Engineer: The target is a saccharopine dehydrogenase NADP binding domain-containing protein from Pseudonocardiales: MLFGATGYTGGRTAEALVGRGVRPVLAGRDAARLAALGERLGCPTATADVTDVASVGGLVGPDDVLVTTVGPFARLGGAALAAAVSAGATYLDSTGEPPFVREVFELQGPAAERSGARLLTAFGHDYVPGVLAGALALREAGERAARVDVGYFLSGRGRWFSRGTVTSLIGIAGSPGHTLRHGAVRTENAGARLRTYEVDGRPRPGVSIGGVEQFALPRLQPGLRTVDVHLGWFGALSSAVHATSRLPAPPAPLLGVLGVLAGRLPRDPSAEALAGCRSHVVAEVFDDYGTLLARTCLTAPDPYALTADLLAWGAARALSHGVTGTGALDPVGAFGLDTLREGAASAGLTSP

The starting design is an 85-residue minibinder: LEPLYAILERQLEAVRERTDDPEIISIHEDISEAGKAIIAAAPDPESQRHTAAYVIVAMRILYIVFFGDVGDPDQEKADLEKAEE

Predicted structure:
């Protein structure tokens, strides 16, 4: 079952699923657009409202895999998540929003353990690459590992942002984030930390964000005290973004205006910008004394292609072989490190 | 307030130099105008400065959204103005 197939990420995800031999049920509110897409792809369709728990719940059971690309997830994602938990289904989404990720791990995870549901939130460019890179670096570093830093970077020029990505950034600015500090997940504003990484021999600044890594990596190495994730999209503006993290939350009227104006943005990124775009993720592991123990770098195509292919791989793998465990799952625990590495490589996420 | 509004005007001019697309220019003009109104409505000078910082950063992020880079000297100046806080 795929929600959001008529959207940019969802359409690419539907195509990637078909390319992997899966025929998802294309679900949504616009029956005419879904019928046209289903006919083109050879997929069945269903009319449903992703924001209506009963509508979604009527379509999924414990043996089903639900994929949703319908964001902003903090506002629109709750019903599909709740329906998947109630049904004991397998759930994947494309969120990049820290508050939604934290809700999945801290609030819905326990309910999913009781129902048998398997929740793989943020199973895209945010944040599978960081979990994979971090896990590989931890395996190399061994038992002394105490701190992991993960950074996400892009190379390329032009308009690579979708409207959905901008909408998500506005939501992040208005909401508290998280990190792992002193061995526990803690609330922390996005941008509270600033760090420069070396990417392709060049210094690249990144600002802190919450991700899946703060929940996932301690499961692999319980002695970890610190996991920081950094977003390296802002270049020289990163210091200004960092500085605003110390301020009170943005005024609600400003967030409202930004939301309205975001609706005027082009839905799709520039095809030319995406063709020249490369994603980079760096994970660095340190001991208690700050000594670098291991470093892993992974690269991929543009974030939207990577997200579609990861979601397609994850859903197809879950259908054919299932996943390990119940509740809120990290990608490594769900599939195994070597299987995840191979699946990510099939999606274009590889060593340089 | 007047130095902060000057920063917003320079950001708008940077946009106009990069494109003549009326939709792109209009979005930046609208965020600048709405931002000034929200800054003016803030309850005290500290709140005004905090709101202005968010508007400045939001406009620069929007610039990156359309053009894929930060731009040049205007970013350095915005960072310096921010440091006064």
């Amino acid at each position: 079952m795929l929600f959001g197939a008529t959207g940019y990420t969802g359409g690419r995800t539907a195509e990637a699923l078909v390319g992997r031999g899966v025929r998802p049920v294309l679900a949504g509110r616009d029956a005419a657009r879904l019928a046209a897409l289903g006919e083109r792809l050879g997929c069945p369709t269903a009319t449903a409202d992703v924001t209506d728990v009963a509508s979604v719940g009527g379509l999924v059971g414990p043996d089903d895999v639900l994929v949703t690309t319908v964001g902003p997830f903090a506002r629109l994602g709750g019903a599909a998540l709740a329906a998947a938990v109630s049904a004991g289904a397998t759930y994947l989404d494309s969120t990049g929003e820290p508050p939604f990720v934290r809700e999945v791990f801290e609030l819905q995870g326990p309910a999913a353990e009781r129902s048998g549901a398997r929740l793989l939130t943020a199973f895209g460019h945010d944040y599978v690459p960081g979990v994979l890179a971090g896990a590989l670096a931890l395996r190399e570093a061994g038992e002394r590992a105490a701190r992991v830093d993960v950074g996400y970077f892009l190379s390329g020029r032009g308009r690579w942002f979708s409207r959905g990505t901008v909408t998500s950034l506005i939501g992040i600015a208005g909401s508290p984030g998280h990190t792992l500090r002193h061995g526990a997940v803690r609330t922390e504003n996005a941008g509270a930390r600033l760090r420069t990484y070396e990417v392709d021999g060049r210094p690249r600044p990144g600002v802190s964000i919450g991700g899946v890594e703060q929940f996932a990596l301690p499961r692999l190495q319980p002695g970890l005290r610190t996991v920081d994730v950094h977003l390296g999209w802002f270049g020289a503006l990163s210091s200004a973004v960092h500085a605003t993290s110390r301020l009170p939350a943005p005024p609600a009227p400003l967030l409202g205006v930004l939301g309205v104006l975001a609706g005027r943005l082009p839905r799709d990124p520039s095809a030319e910008a995406l063709a020249g775009c490369r994603s980079h993720v760096v994970a660095e592991v340190f001991d208690d004394y700050g000594t670098l123990l291991a470093r892993t770098c992974l690269t991929a195509p543009d974030p939207y292609a990577l997200t579609a292919d990861l979601l397609a791989w994850g859903a197809a793998r879950a259908l054919s072989h299932g996943v390990t465990g119940t509740g809120a799952l990290d990608p490594v625990g769900a599939f195994g490190l070597d299987t995840l590495r191979e699946g990510a490589a099939s999606a274009g996420l590889t060593s340089p | 307030l007047e130095p902060l509004y000057a920063i917003l005007e320079r950001q708008l001019e940077a946009v106009r130099e990069r494109t003549d697309d009326p939709e792109i220019i209009s979005i930046h003009e609208d965020i600048s105008e709405a931002g000034k109104a929200i800054i003016a409505a803030a309850p005290d000078p500290e709140s005004q400065r905090h709101t202005a910082a968010y508007v400045i950063v939001a406009m620069r992020i929007l610039y990156i959204v359309f053009f894929g880079d930060v731009g040049d000297p205007d970013q350095e100046k915005a960072d310096l103005e921010k440091a006064e806080e």

How does it sit?

Analyst: Every structure and binding outcome here is computed, not measured. Binder helices 2 and 3 lie against a largely hydrophobic surface of the target, whose contact residues are all numbered above 150. On helix 2, Ile31, Ala34 and Ile38 cover the target helix from Pro253 to Leu261, while Ser26 and Asp30 make polar contacts with Arg264. Helix 3 runs from the proline-rich loop around Pro250 toward Phe234 and Phe161.

Engineer: With that as the reference, what about isoleucine in place of Val65, on helix 3?

Analyst: It is predicted to be tolerated, with no gain, so valine stays. Both side chains meet the target's Phe161 and Val166, and the extra carbon finds no new partner.

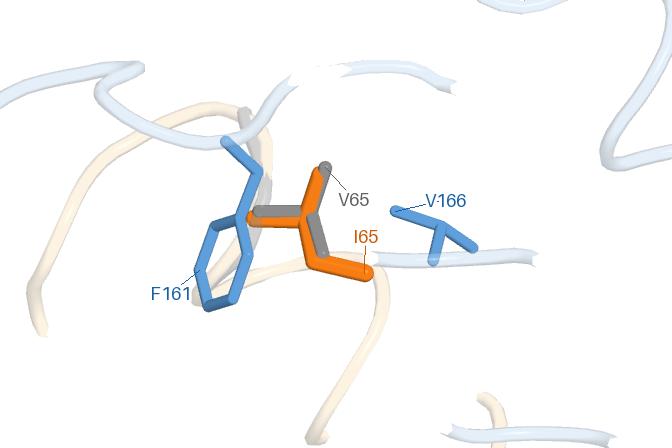
Isoleucine in place of Val65 beside Phe161 and Val166, with the old side chain gray, the new one orange and target residues blue. The close-ups each come from a single predicted structure, whose polar contacts are dashed; the text counts only contacts that most of the models share.

Engineer: Glutamate in place of Asp30, on helix 2?

Analyst: The modelled interaction holds level, and aspartate remains. Either acid touches Leu261 and forms a salt bridge with Arg264, so that pairing seems to accept both lengths.

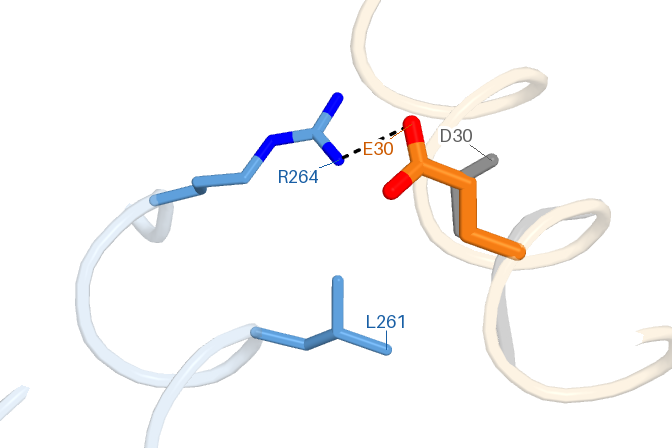
Glutamate in place of Asp30, with target Leu261 and Arg264.

Engineer: On helix 4, isoleucine in place of Gln75?

Analyst: The calculation has no real preference, so the reference stands. Neither residue makes lasting contact with the target. Binder Val57 picks up Thr244, without evident benefit.

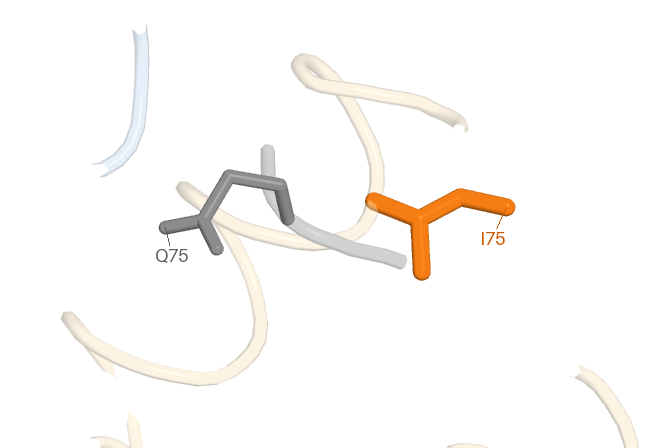
Isoleucine in place of Gln75, with the old binder overlaid on the new pose and no target residue near enough to draw.

Engineer: And tyrosine in place of Gln75?

Analyst: The modelled interface fares about the same, and the edit is set aside. Even this large ring finds no steady partner. Binder Asp30 loses touch with Leu261 at no apparent cost.

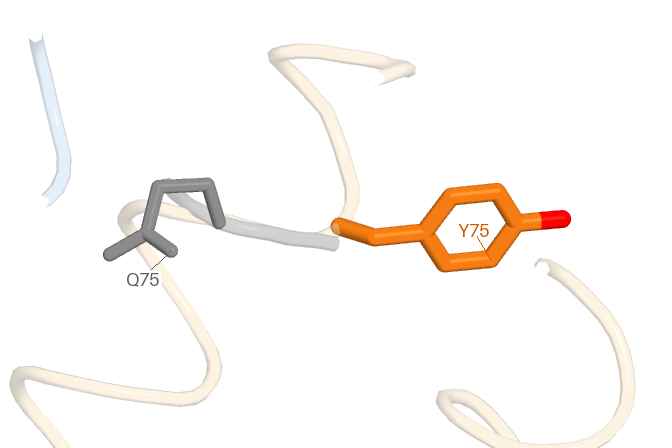
Tyrosine in place of Gln75, old binder overlaid on the new pose, with no target residue in range.

Engineer: Lysine in place of Gln75?

Analyst: That is predicted to be neutral, and glutamine stays. Lysine also fails to engage the target, which probably explains why aliphatic, aromatic and charged replacements behave alike here.

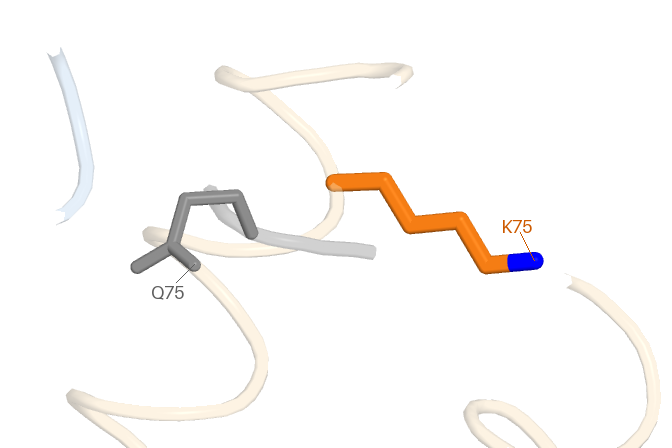
Lysine in place of Gln75, old binder overlaid on the new pose, with no target residue nearby.

Engineer: What does proline in place of Val55 do, on helix 3?

Analyst: It is strongly disfavored by the calculation and is rejected. Valine rests against the target's Leu254, but the proline variant cannot be placed reliably, so its contacts are unknown. Proline lacks the backbone NH needed for helical hydrogen bonding, and it probably distorts this central helix.

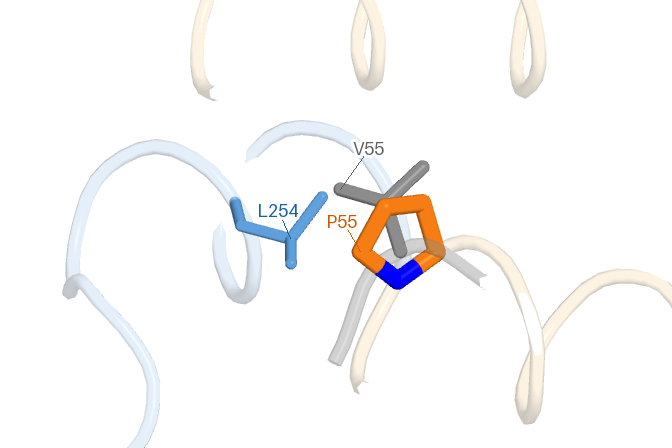
Proline in place of Val55, with target Leu254.

Engineer: The next step puts histidine in place of Tyr54 and leucine in place of Ile64, both on helix 3.

Analyst: The modelled interface improves, and the pair enters the reference. Histidine keeps tyrosine's hydrogen bond to the Pro248 backbone and its contacts with Thr244, Ala249 and Pro250, but gives up Leu247 and the bond to the Thr244 backbone. Position 64 shifts from Leu237 to Phe234. Elsewhere, binder Val57 gains Thr244 and Phe66 loses Arg159. A smaller ring may suit the loop, or leucine may fit better against the phenylalanine; neither edit can be credited alone.

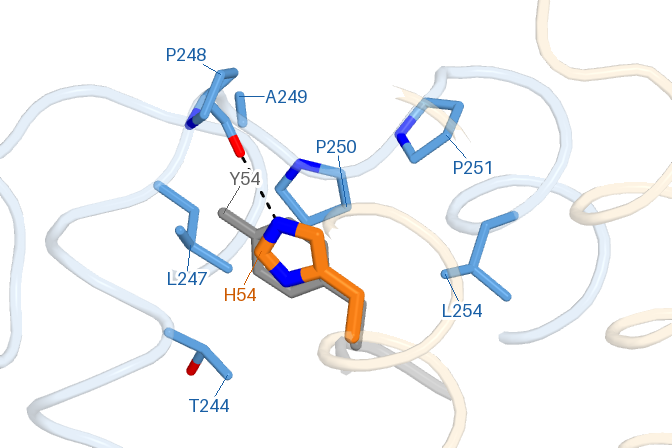
Histidine in place of Tyr54, with target Thr244, Leu254 and the loop from Leu247 to Pro251.

Engineer: Leucine in place of Ile31, on helix 2?

Analyst: This is favored by the calculation and carried forward. Both isomers contact the target's Leu258 and Leu261, while binder Ile27 gains Leu261 and Ala58 loses Leu258. Those contacts hardly explain the gain, though leucine's greater helix propensity might contribute.

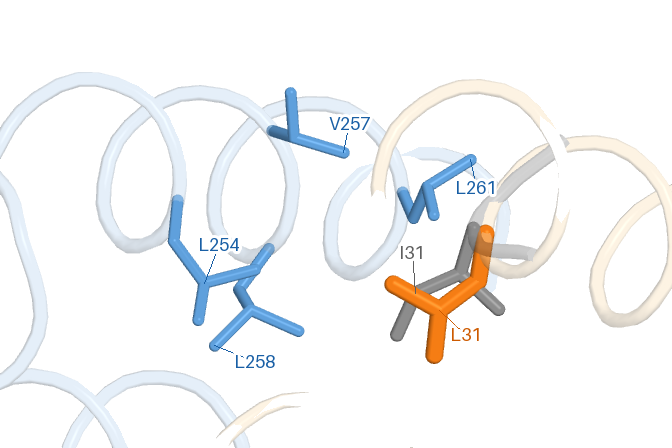
Leucine in place of Ile31, with target Leu254, Val257, Leu258 and Leu261.

Engineer: How about phenylalanine in place of Ile61 with alanine in place of Leu64, on helix 3?

Analyst: The modelled interaction is about as strong as before, so neither is kept. Ile61 only grazes Phe234, Leu237 and Val241, whereas the ring settles against Phe161, Leu169, Phe234 and Leu237. Alanine, however, gives up leucine's contacts with Phe234 and Leu237. Binder Ile38 also gains Pro251, and Asp69 loses a salt bridge to Arg157.

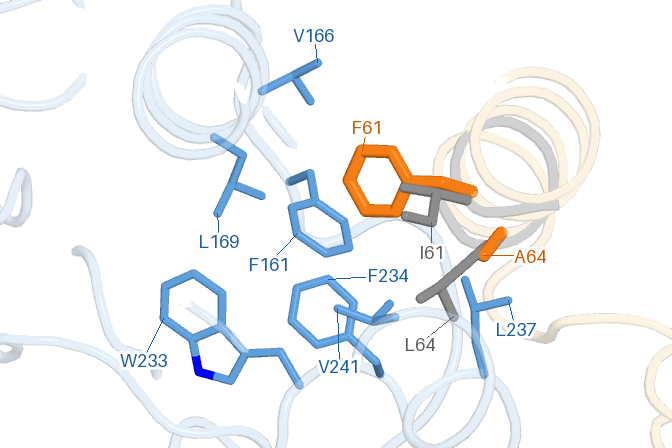
Phenylalanine in place of Ile61 and alanine in place of Leu64, with target residues including Phe161, Leu169, Phe234 and Leu237.

Engineer: And phenylalanine in place of Ile61 alone?

Analyst: It is predicted to be merely tolerated, leaving the reference unchanged. The ring reaches Phe161, Leu169 and Phe234, and binder Ala58 regains Leu258, but Leu64 loses Leu237. So the alanine was probably not masking a benefit, and added bulk here seems to buy little.

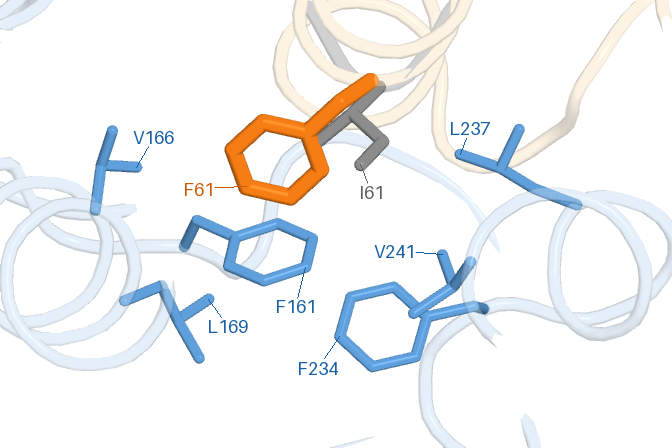
Phenylalanine in place of Ile61, with target residues including Phe161, Leu169 and Phe234.

Engineer: Isoleucine in place of Ala34 on helix 2, plus isoleucine in place of Arg60 on helix 3?

Analyst: The modelled interface deteriorates, and both are dropped. Position 34 still meets Val257 and position 60 still meets Leu237, but binder His54 loses Ala249, Val57 loses Ala240 and Leu64 loses Leu237. Extra bulk at 34 or branching at 60 may nudge helix 3 out of position, though this step cannot separate the two.

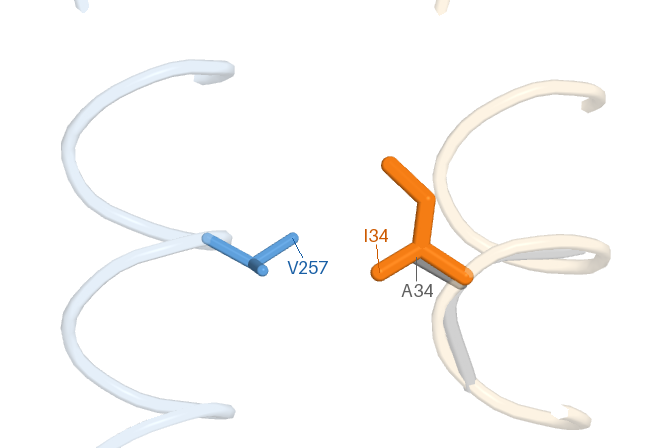
Isoleucine in place of Ala34, with target Val257.

Engineer: Isoleucine in place of Thr51, on helix 3?

Analyst: The calculation rates them alike, and threonine stays. Each leans on the target's Pro251, so trading the hydroxyl for more hydrocarbon appears to add nothing.

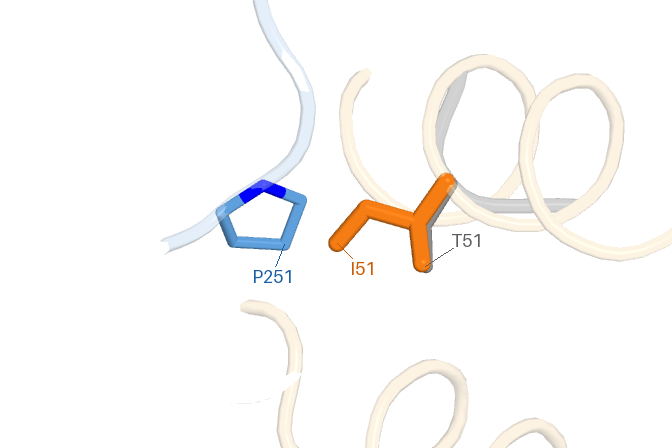
Isoleucine in place of Thr51, with target Pro251.

Engineer: What about leucine in place of Glu76, on helix 4?

Analyst: The modelled interaction gets stronger, giving a new reference. Glutamate has no stable target contact, while leucine reaches Leu237 and Ala240, and binder Leu64 adds Phe161. This nonpolar patch presumably suits leucine better than a carboxylate, which is costly to remove from water.

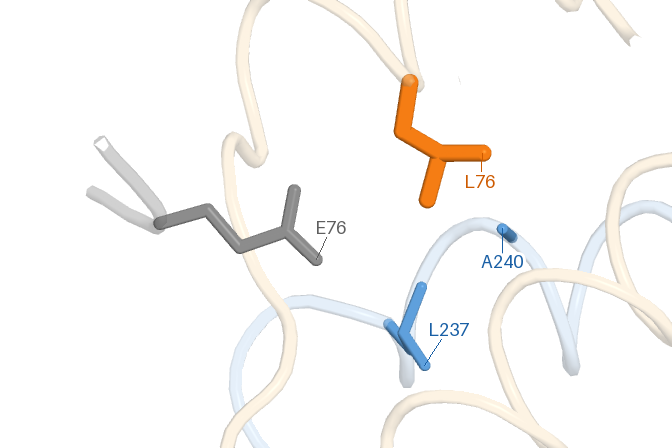
Leucine in place of Glu76, old binder overlaid on the new pose, with target Leu237 and Ala240.

Engineer: Asparagine in place of Phe66, on helix 3?

Analyst: The prediction hardly moves, and phenylalanine is retained. Its ring lies against Leu265, whereas asparagine only brushes Arg159 and Leu265. That suggests the aromatic contact contributes little.

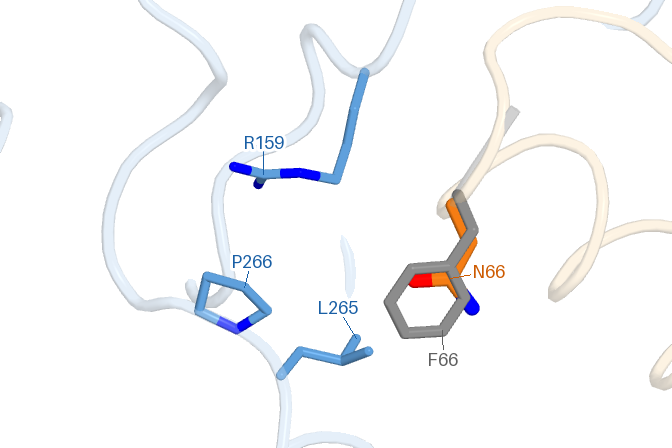
Asparagine in place of Phe66, with target Arg159, Leu265 and Pro266.

Engineer: Phenylalanine in place of Val70, in a loop, with leucine in place of Glu84 on helix 4?

Analyst: The pair is predicted to be advantageous, and both are kept. Valine touches only Leu237, while phenylalanine spreads over Phe234, Gly235, Ala236 and Leu237. Leu84 reaches Leu247, where glutamate had no steady partner. Binder Ile61 gains firmer contact with Phe234, although Leu76 loses Leu237. Both edits extend hydrophobic coverage, so either or both could be responsible.

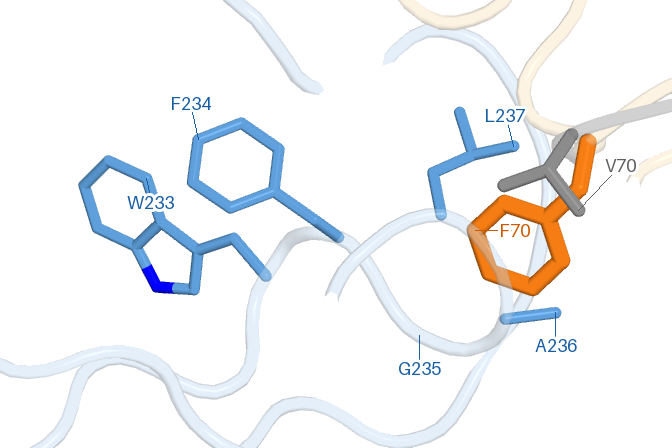
Phenylalanine in place of Val70, with target residues Trp233 through Leu237.

Engineer: Which design comes out best overall?

Analyst: The one carrying Leu31, His54, Leu64, Phe70, Leu76 and Leu84. Its interface is confidently modelled, and the calculation favors it over the start by a wide margin: LEPLYAILERQLEAVRERTDDPEIISIHEDLSEAGKAIIAAAPDPESQRHTAAHVIVAMRILYLVFFGDFGDPDQLKADLEKALE

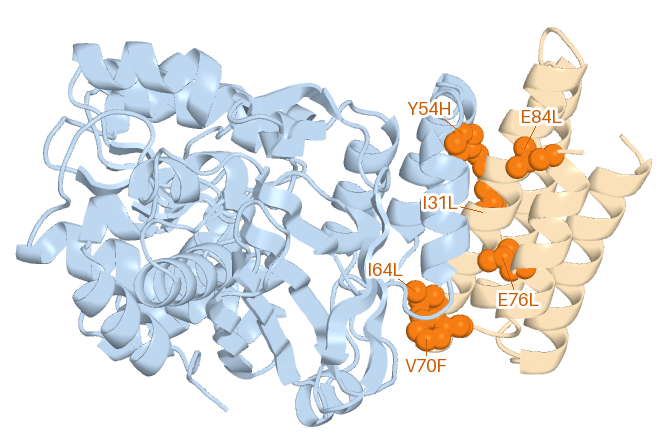
The whole final complex, with the target pale blue, the binder pale orange and side chains that differ from the start as orange spheres.

Engineer: So what does this target want from a binder?

Analyst: The predictions favor broad hydrophobic coverage with a few polar anchors. On binder helix 2, that means leucine at 31 against Leu258 and Leu261, with Glu23, Ser26 and an acid at 30 around the target's Arg264. On helix 3, histidine at 54 by the proline-rich loop and leucine at 64 by Phe234 are favored as a pair. Coverage extends through leucine at 76 near Ala240, and through phenylalanine at 70 together with leucine at 84.

The predictions argue against proline at 55, within helix 3, and against isoleucines at 34 and 60 together. They are indifferent to the replacements tried at 51, 61, 65, 66 and 75. Added hydrophobic bulk seems most useful where it brings the binder's loop and helix 4 onto nonpolar target surface.